Design review of an antibody Fv against a Neisseriaceae DUF4265 protein

The target was a DUF4265 domain-containing protein from Neisseriaceae. The site spanned a helix, several strands and their neighbouring loops.

Target sequence: MKKIFFKLTIKDGYPPVSEESIWGDKVEDNIFKIKNIPFYTKDVSFDDTVSVIEKNENLYYKKTVKSSGNSTIRVIFFSEEEIDECISHFEEMGCDYEKFSSNFISINIPITLNIEIVLNYLEYLSSKEIADYEYGKISQ

Starting heavy and light chains: VH: EVKLLESGGGLVKPGGSLKLSCTASGIILSNSITSWVRQIPEKRLEWVASIMLVGYTYYPDSVAGRFTISRDNVRNILYLQMSSLRSEDTALYYCARGRLLSYWGQGTLVTVSS VL: DIVMTQAAFSNPVTLGTSASISCRSTKSVVDPYGLLNLYWYLQKPGQSPQLLIYQVSNRFSGVPNRFSSSGSGTDFTLRISRVEAEDVGVYYCAQRDGESITFGGGTKLEIK

The two are predicted to dock like this:
């Protein structure tokens, strides 16, 4: 696996970084498959196939050449007490997740899973003051 | 107890600038989507800015390019930088928390007048 | 541009009877993912707005079950059974379209 760098637009100091690095598996020259769930970029989701440009031995995202159909959603929990139960619920639905911090996760929604079911659960979590959520790349 | 308190409102001339602050206690602002919503005196509510969980910002056309939302995560403060102010920007400005706009402050009054 | 239309005043109601407040949008609240992005807020006199209803028909935490809401696509109704004095205020519908939010003009609930 190699790291692929995605430029992020910083407005007023946010996001706190100018780039996000995401793991990719080489498919062919300058073509990689994305192998982790993004936290900041809206350009790609897990298993998307991308083209890259090499600069100074670093790989930079150029464009998505084949979409996996997977979608990405960021979730931040208001407290840590309910996170494990919510993560279990996402996994039972068929989502994958990655933790950025103790209360910030990114979820992958496979193309085979009806995104409406996941979004309704997220709206419920917001209505209970458990978590807020934000769309990453949405393919459905 | 969750408390949102807006400040920084006042009288400003057209073309002027003003920076509003929203201080929060009982919550961490960076754990939620946060927004500014204004109210024309006792009438229309108008959304004017949101900052998302990972920092993307969104504005309606009426204020785009003139208003900037930002967040100081260390101090737990939400800001609205307003510039090129017009008389139609006169309103009570609320900060609101959550994707559902479920918590609101009490508002700070901005008056834009010659 | 989305326009959310509400009458400025409700039909006056007697305490203990029901009231209905209408909202119409120029754009369907059903998003591409099936979510129903229509919300209701109440602003009581001298207070900030408070959330009542999300996704057309779901009551927010702590909202009495005498509040209900229904509708389709572009036309929505908030119903208040057994209206109480504390229900006086201005009711706003709102629509989220992506990251943008549009409010209706508000309907003042009037009691006879």
């Amino acid at each position: 696996m190699k790291k692929i760098f995605f430029k992020l637009t910083i407005k007023d100091g946010y996001p706190p970084v100018s780039e996000e690095s995401i793991w990719g598996d080489k498919v062919e020259d300058n073509i990689f498959k994305i192998k982790n769930i993004p936290f900041y970029t809206k350009d790609v989701s897990f298993d998307d196939t991308v083209s890259v440009i090499e600069k100074n031995e670093n790989l930079y995202y150029k464009k998505t050449v084949k979409s996996s159909g997977n979608s990405t959603i960021r979730v931040i929990f208001f407290s840590e007490e309910e996170i494990d139960e919510c993560i279990s619920h996402f996994e039972e639905m068929g989502c994958d997740y990655e933790k950025f911090s103790s209360n910030f996760i990114s979820i992958n929604i496979p193309i085979t899973l009806n995104i409406e079911i996941v979004l309704n659960y997220l709206e419920y979590l917001s209505s209970k003051e458990i978590a807020d959520y934000e769309y990453g790349k949405i393919s459905q | 107890e969750v408390k949102l308190l807006e400040s920084g409102g006042g009288l400003v001339k057209p073309g002027g600038s003003l920076k509003l602050s929203c201080t929060a206690s009982g919550i961490i602002l960076s754990n939620s989507i946060t927004s500014w919503v204004r109210q024309i005196p006792e009438k229309r509510l108008e959304w004017v800015a949101s900052i998302m969980l990972v920092g993307y910002t969104y504005y309606p056309d009426s204020v785009a390019g003139r208003f900037t939302i930002s967040r100081d995560n260390v101090r737990n403060i939400l800001y609205l930088q307003m510039s090129s102010l017009r008389s139609e920007d006169t309103a009570l400005y609320y900060c609101a928390r959550g994707r559902l706009l479920s918590y609101w402050g009490q508002g700070t009054l901005v008056t834009v007048s010659s | 541009d989305i326009v959310m239309t509400q009458a400025a005043f409700s039909n006056p109601v007697t305490l203990g009877t029901s009231a209905s407040i209408s909202c119409r949008s120029t754009k369907s609240v059903v998003d591409p993912y099936g979510l129903l992005n229509l919300y209701w807020y109440l602003q009581k006199p001298g207070q900030s707005p408070q959330l009542l209803i999300y996704q057309v028909s779901n009551r927010f935490s702590g909202v009495p079950n005498r509040f209900s809401s229904s509708g389709s696509g572009t036309d929505f109704t908030l119903r208040i059974s057994r209206v109480e004095a504390e229900d006086v205020g201005v009711y706003y519908c709102a629509q989220r379209d992506g990251e943008s939010i549009t409010f209706g003009g508000g309907t003042k609930l009037e009691i006879k």

Residues are numbered sequentially along each chain, not by an antibody scheme. All structures and changes in binding were computed, not measured.

At the start, heavy L53 and V54 in CDR-H2 lay against the target's strands and made backbone hydrogen bonds to target E134. CDR-H3 reached from target D132 and Y133 to the helix, where the light chain also bound in the model.

With heavy L100->R in place, the binder was predicted to fall far short of the starting design. In CDR-H3, the leucine had rested against target S126 and S127, near the end of the helix. The mutant could not be placed reliably, so a poor fit for the long, charged arginine was only a possible explanation.

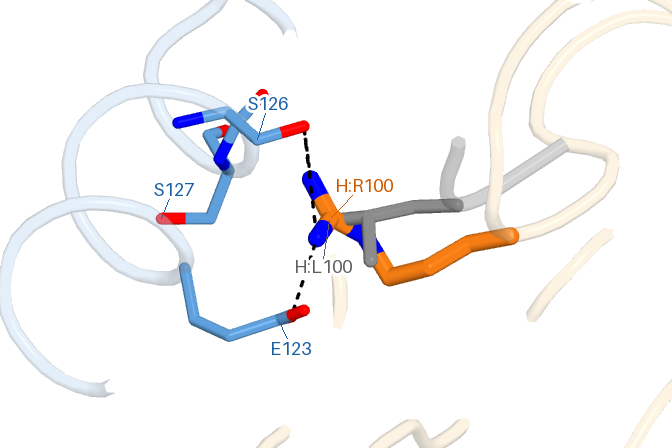
Heavy L100->R is shown near target E123, S126 and S127, with the old side chain gray, the new one orange and target residues blue. Only one of the repeated predictions is pictured each time, with dashes for its possible hydrogen bonds; the discussion ignores those that don't recur across predictions.

The predicted change in binding for heavy N31->T, S32->T and L100->F with light F60->R was a large decrease. In CDR-H1, heavy T31 lost the hydrogen bond to target N103, while heavy T32 gained one to target D132. Heavy F100 extended to target E123, and light R60 traded packing on target S127 and E129 for a salt bridge to E129. No single substitution could be blamed, and the starting design stayed.

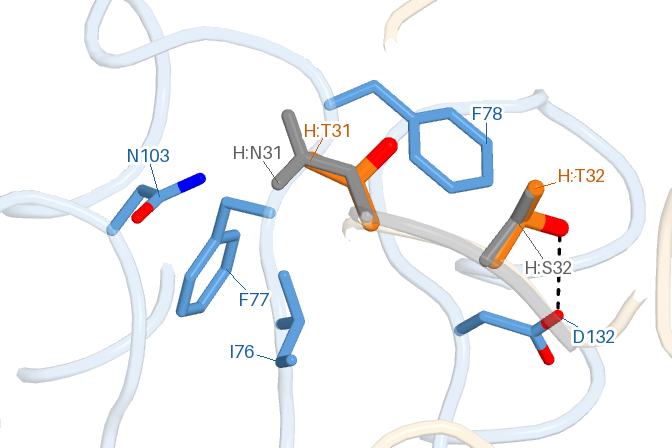
Heavy N31->T and S32->T are shown with target I76, F78, N103 and D132.

Heavy S32->Q, I33->N and Y56->I with light L35->Q rendered the binder much weaker in the prediction. Heavy Y56 had hydrogen-bonded to the backbone of target Y40, which an isoleucine side chain cannot do, and light L35 had given target L119 a nonpolar partner. Either loss could have mattered, but no dependable pose emerged.

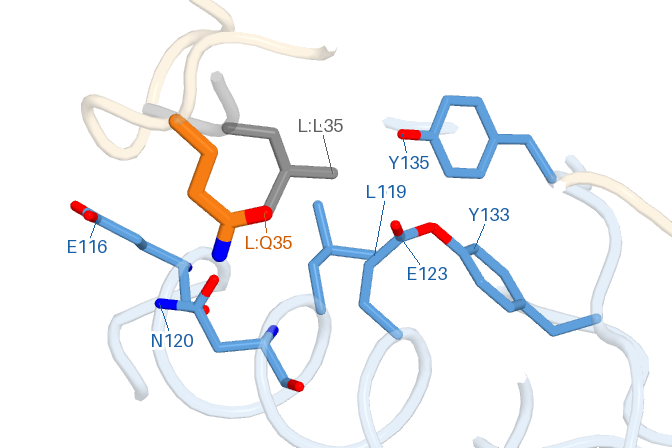
Light L35->Q is laid onto the earlier design's pose beside target L119, N120 and E123.

With heavy L53->R alone, modelled binding dropped far below that of the starting design. The leucine had nestled among target I76, D132, Y133 and E134. Arginine gave no trustworthy pose despite the nearby acids, suggesting that this spot suited compact nonpolar packing better than a charge.

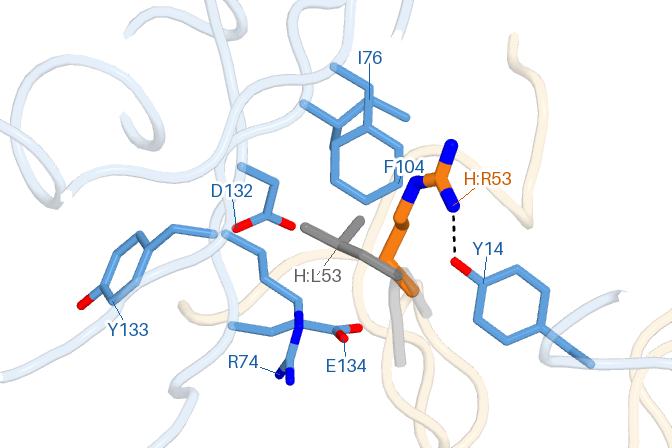
Heavy L53->R is shown among target R74, I76, D132 and E134.

For heavy L100->Q, the computed change in binding was an increase. Glutamine kept the packing on target S126 and S127 and added hydrogen bonds to E123 and to the backbone of E123 and S127. Light Y39 also gained a hydrogen bond to target E123. A neutral amide probably satisfied polar groups that leucine could only cover, without arginine's length or charge. This mutant became the best design so far.

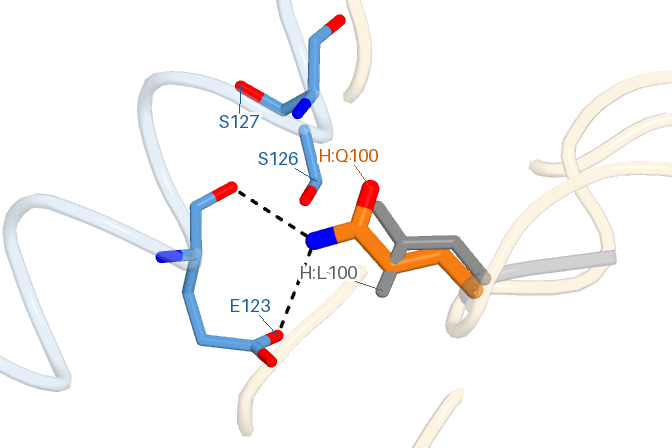
Heavy L100->Q is shown against target E123, S126 and S127.

Heavy I33->T with light Y33->H, G34->F and Q55->T made predicted binding much weaker than in the best design so far. In CDR-L1, light H33 touched target I115 and E116 but gave up the tyrosine's contacts with L119, Y135 and I138. Light F34 found no lasting partner, and light T55 lost the hydrogen bond to target N120. Heavy T33 kept its backbone bond to target D132, but heavy R99 lost its own, along with its salt bridge to target E123.

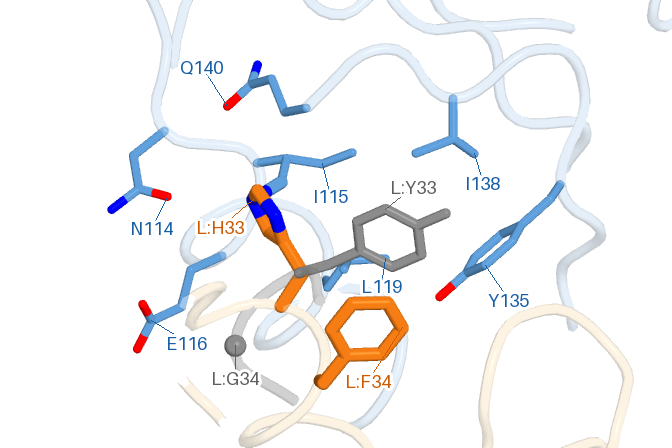
Light Y33->H and G34->F are shown near target I115, E116, L119 and Y135.

With heavy L53->Y, G55->R and Y58->R and light D31->E in place, the binder was predicted to trail the best design so far by a wide margin. The substitutions put bulkier residues into CDR-H2 and replaced a hydrogen-bond partner of target K42 with a like charge. Crowding and repulsion were plausible, but the pose was too uncertain to confirm either.

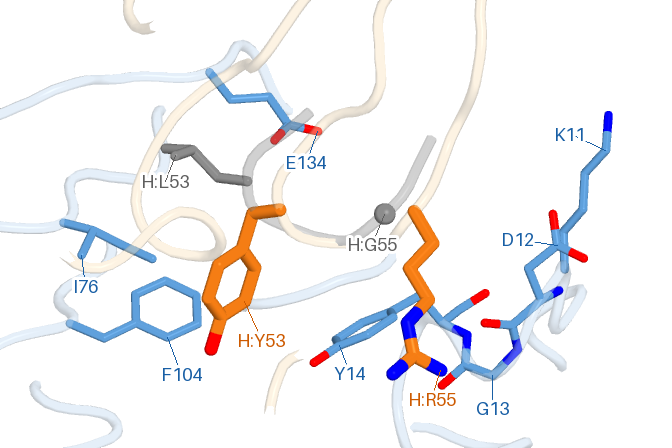
Heavy L53->Y and G55->R are laid onto the earlier design's pose near target Y14, I76, F104 and E134.

The predicted effect of heavy V54->L with light Y33->F, Y54->A and F60->Y was a decrease in binding. Heavy L54 reached further, to target Y14, F39 and R74, and light Y60 added a hydrogen bond to target E129. However, light A54 surrendered the tyrosine's hold on target E123 and S127, and heavy N31 lost its bond to target N103. The added contacts apparently did not compensate.

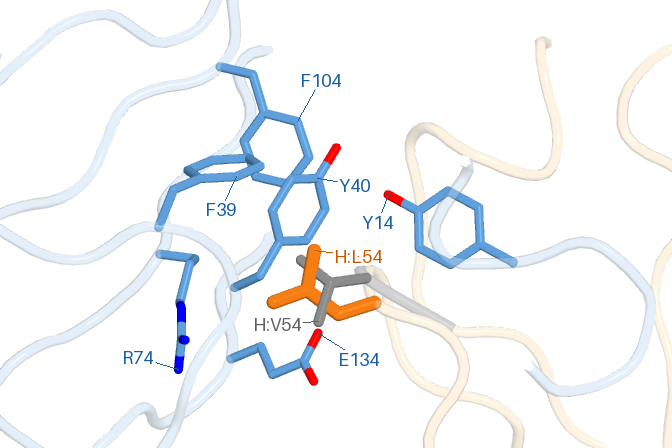
Heavy V54->L is shown among target Y14, F39, Y40, R74 and F104.

Heavy N31->D and Q100->L with light V30->L and N58->K left predicted binding about the same. Heavy D31 kept the hydrogen bond to target N103, and the light substitutions made little or no contact. Heavy L100 lost the glutamine's hydrogen bonds, and the contacts did not explain why this reversal carried no net cost. The design with heavy Q100 was retained.

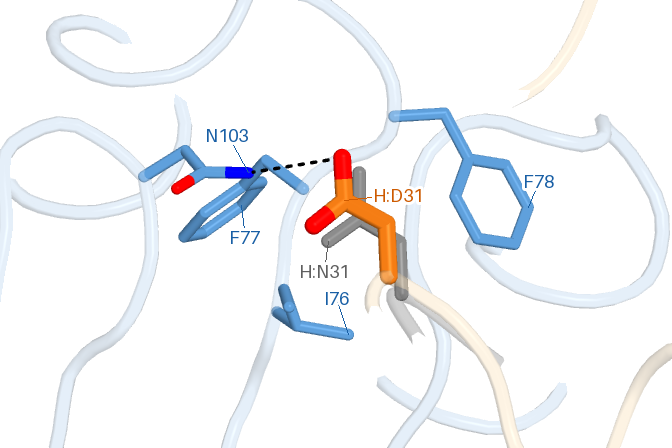
Heavy N31->D is shown beside target I76, F78 and N103.

With heavy I33->T and light F60->Y, the modelled binder underperformed the best design so far. Heavy T33 preserved the backbone bond to target D132, and light Y60 added a hydrogen bond to target E129. Heavy R99, however, lost its salt bridge to target E123 and its hydrogen bond to Y133. That bridge had vanished in both mutants carrying heavy T33, hinting at an indirect effect, though neither isolated it.

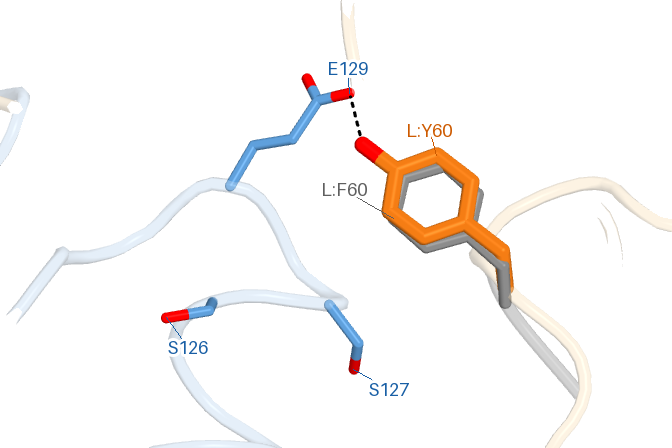
Light F60->Y is shown with target S126, S127 and E129.

For heavy S32->G, V54->I and G55->K with light Y54->T, the computed change in binding was a large decrease. Heavy K55 reached target Y14 and the backbone of D12, while heavy G32 only grazed the surface. Heavy I54 exchanged target F104 for R74, heavy Y56 lost its bond to target Y40, and light T54 scarcely reached the helix. The cost may have been spread over both chains.

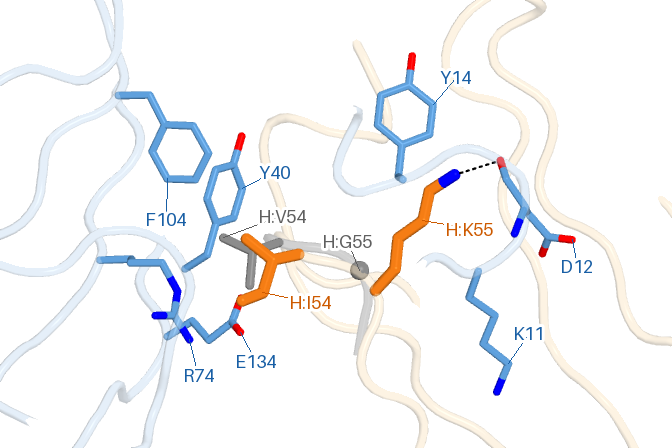
Heavy V54->I and G55->K are shown near target D12, Y14, Y40 and R74.

Heavy Y56->F and T57->I rendered the binder stronger in the prediction. Lacking the hydroxyl, heavy F56 gave up the hydrogen bond to the backbone of target Y40 and settled against P15 and Y40. Heavy I57 lay against target K11, D12 and Y14, where threonine had only brushed K11, and heavy I51 also met target Y14. Broader nonpolar packing on these loops probably explained the gain, though the credit belonged to the pair. Both were carried forward.

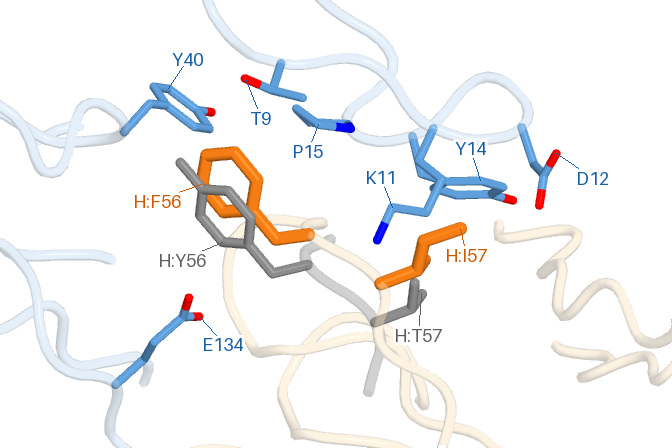
Heavy Y56->F and T57->I are shown with target K11, D12, Y14, P15 and Y40.

With heavy Y103->R and light V30->L, D31->P and F60->A in place, the binder was predicted to outbind the best design so far. In CDR-H3, heavy R103 kept the packing on target E129 and added a salt bridge to it. Light P31 lost the aspartate's hydrogen bond to target Y135, and light L35 replaced light Y33 against that ring. Light L30 and A60 made no stable contact. The new charge pair or a rearranged CDR-L1 could have been responsible, and all four substitutions were kept.

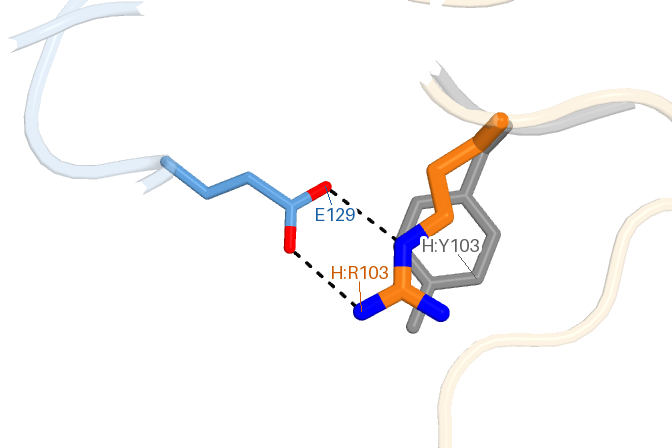
Heavy Y103->R is shown beside target E129.

The predicted change in binding for light Y39->K and Y54->S was essentially none. Light K39 lost the hydrogen bond to target E123 and formed no salt bridge in its place. Light S54 gave up the tyrosine's packing and its bond to target S127 but hydrogen-bonded to E123, perhaps offsetting the losses. Neither substitution was adopted.

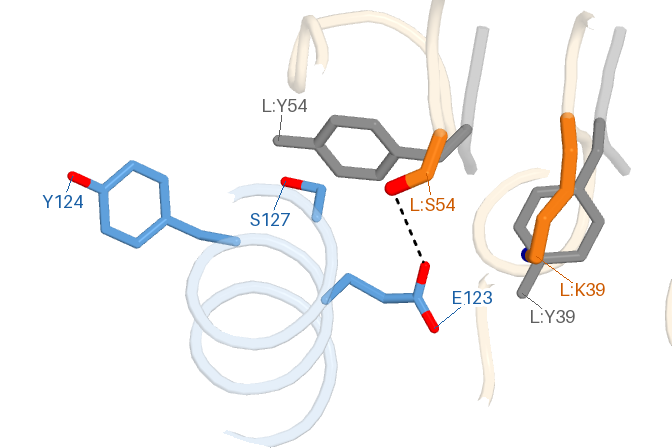
Light Y39->K and Y54->S are shown near target E123, Y124 and S127.

Heavy V54->T, F56->W and I57->M with light G34->W made the binder much weaker by prediction. Heavy T54 gained a hydrogen bond to target E134 but left F104. Heavy W56 lost target P15 while reaching L8 and the backbone of Y40, and heavy M57 held only target K11. Light W34 lost the glycine's backbone bond to target Y135. Undoing the CDR-H2 packing on the target's loops was a likely contributor.

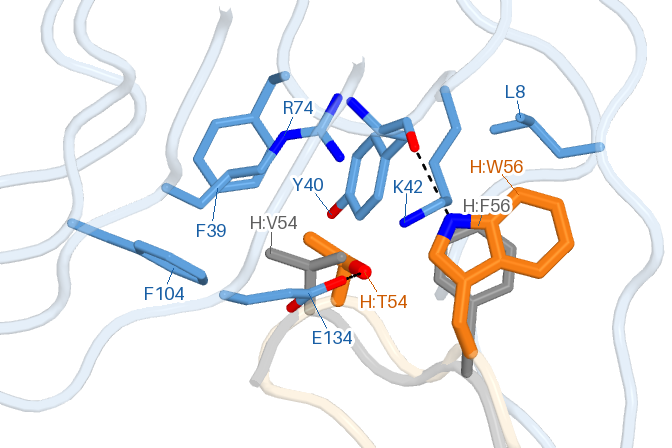
Heavy V54->T and F56->W are shown among target L8, Y40, F104 and E134.

With heavy R97->L and R99->N and light L35->I and Y54->N, modelled binding roughly matched the best design so far, which was retained. Heavy L97 lost target F78 and the salt bridge to E129, a loss that heavy R103 may have cushioned. Heavy N99 reproduced the arginine's contacts with target D132 and Y133. Light I35 moved from target Y135 to I115 and L119, and light N54 hydrogen-bonded to target E123.

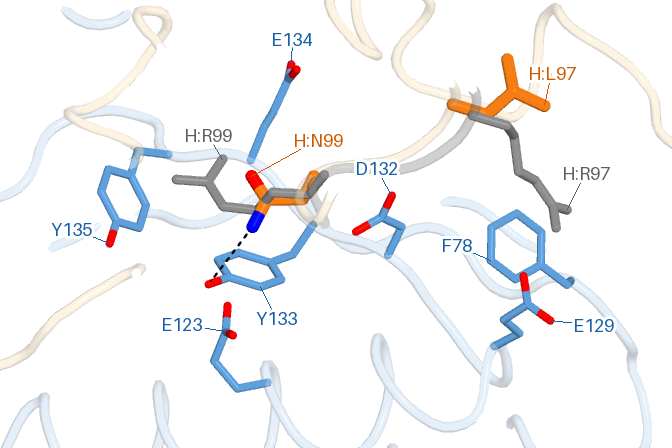
Heavy R97->L and R99->N are shown with target F78, E129, D132 and Y133.

For light G34->F and Y54->V, the computed change in binding was negligible, and neither was kept. Light F34 lost the backbone bond to target Y135, and light V54 retained only packing on target S127. New heavy CDR-H2 contacts with target F39, F104 and E134 may have balanced these losses.

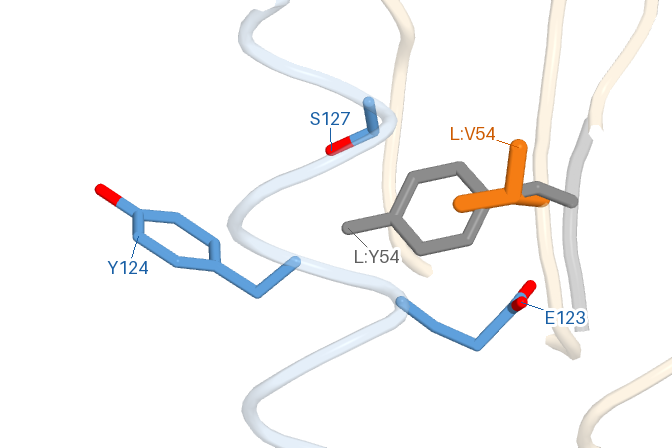
Light Y54->V is shown near target E123, Y124 and S127.

The best design overall carried heavy Y56->F, T57->I, L100->Q and Y103->R with light V30->L, D31->P and F60->A. It was predicted to bind far better than the starting design, through a confidently modelled interface.

Final heavy and light chains: VH: EVKLLESGGGLVKPGGSLKLSCTASGIILSNSITSWVRQIPEKRLEWVASIMLVGFIYYPDSVAGRFTISRDNVRNILYLQMSSLRSEDTALYYCARGRQLSRWGQGTLVTVSS VL: DIVMTQAAFSNPVTLGTSASISCRSTKSVLPPYGLLNLYWYLQKPGQSPQLLIYQVSNRASGVPNRFSSSGSGTDFTLRISRVEAEDVGVYYCAQRDGESITFGGGTKLEIK

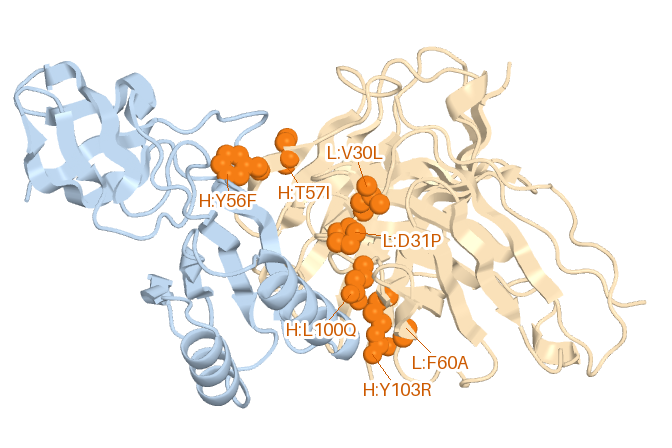
The final complex is shown with the target pale blue, the binder pale orange and the side chains that differ from the start as orange spheres.

The predictions favored an interface carried mainly by the heavy chain. On the strands, they favored aliphatic heavy L53 and V54 against target I76 and F104, with backbone hydrogen bonds from these residues to target E134 and from heavy 33 and 99 to target D132. On the loops around target Y14, P15 and Y40, they favored the nonpolar pair of heavy F56 and I57. At the end of the helix they favored a neutral amide at heavy 100, the only gain traced to a single substitution, and, as part of a group, a positive heavy 103 facing target E129.

Arginine at heavy 53 or 100 was the clearest thing to avoid, since each alone sharply lowered predicted binding. Mutants with a polar residue at heavy 33, a replacement for heavy V54 or a long basic residue at heavy 55 also fared poorly, though always alongside other substitutions. Light 54 appeared more forgiving, accepting serine, asparagine or valine in the later combinations, although earlier mutants carrying alanine or threonine there lost ground. Added hydrogen bonds often failed to improve predicted binding when established contacts were lost with them.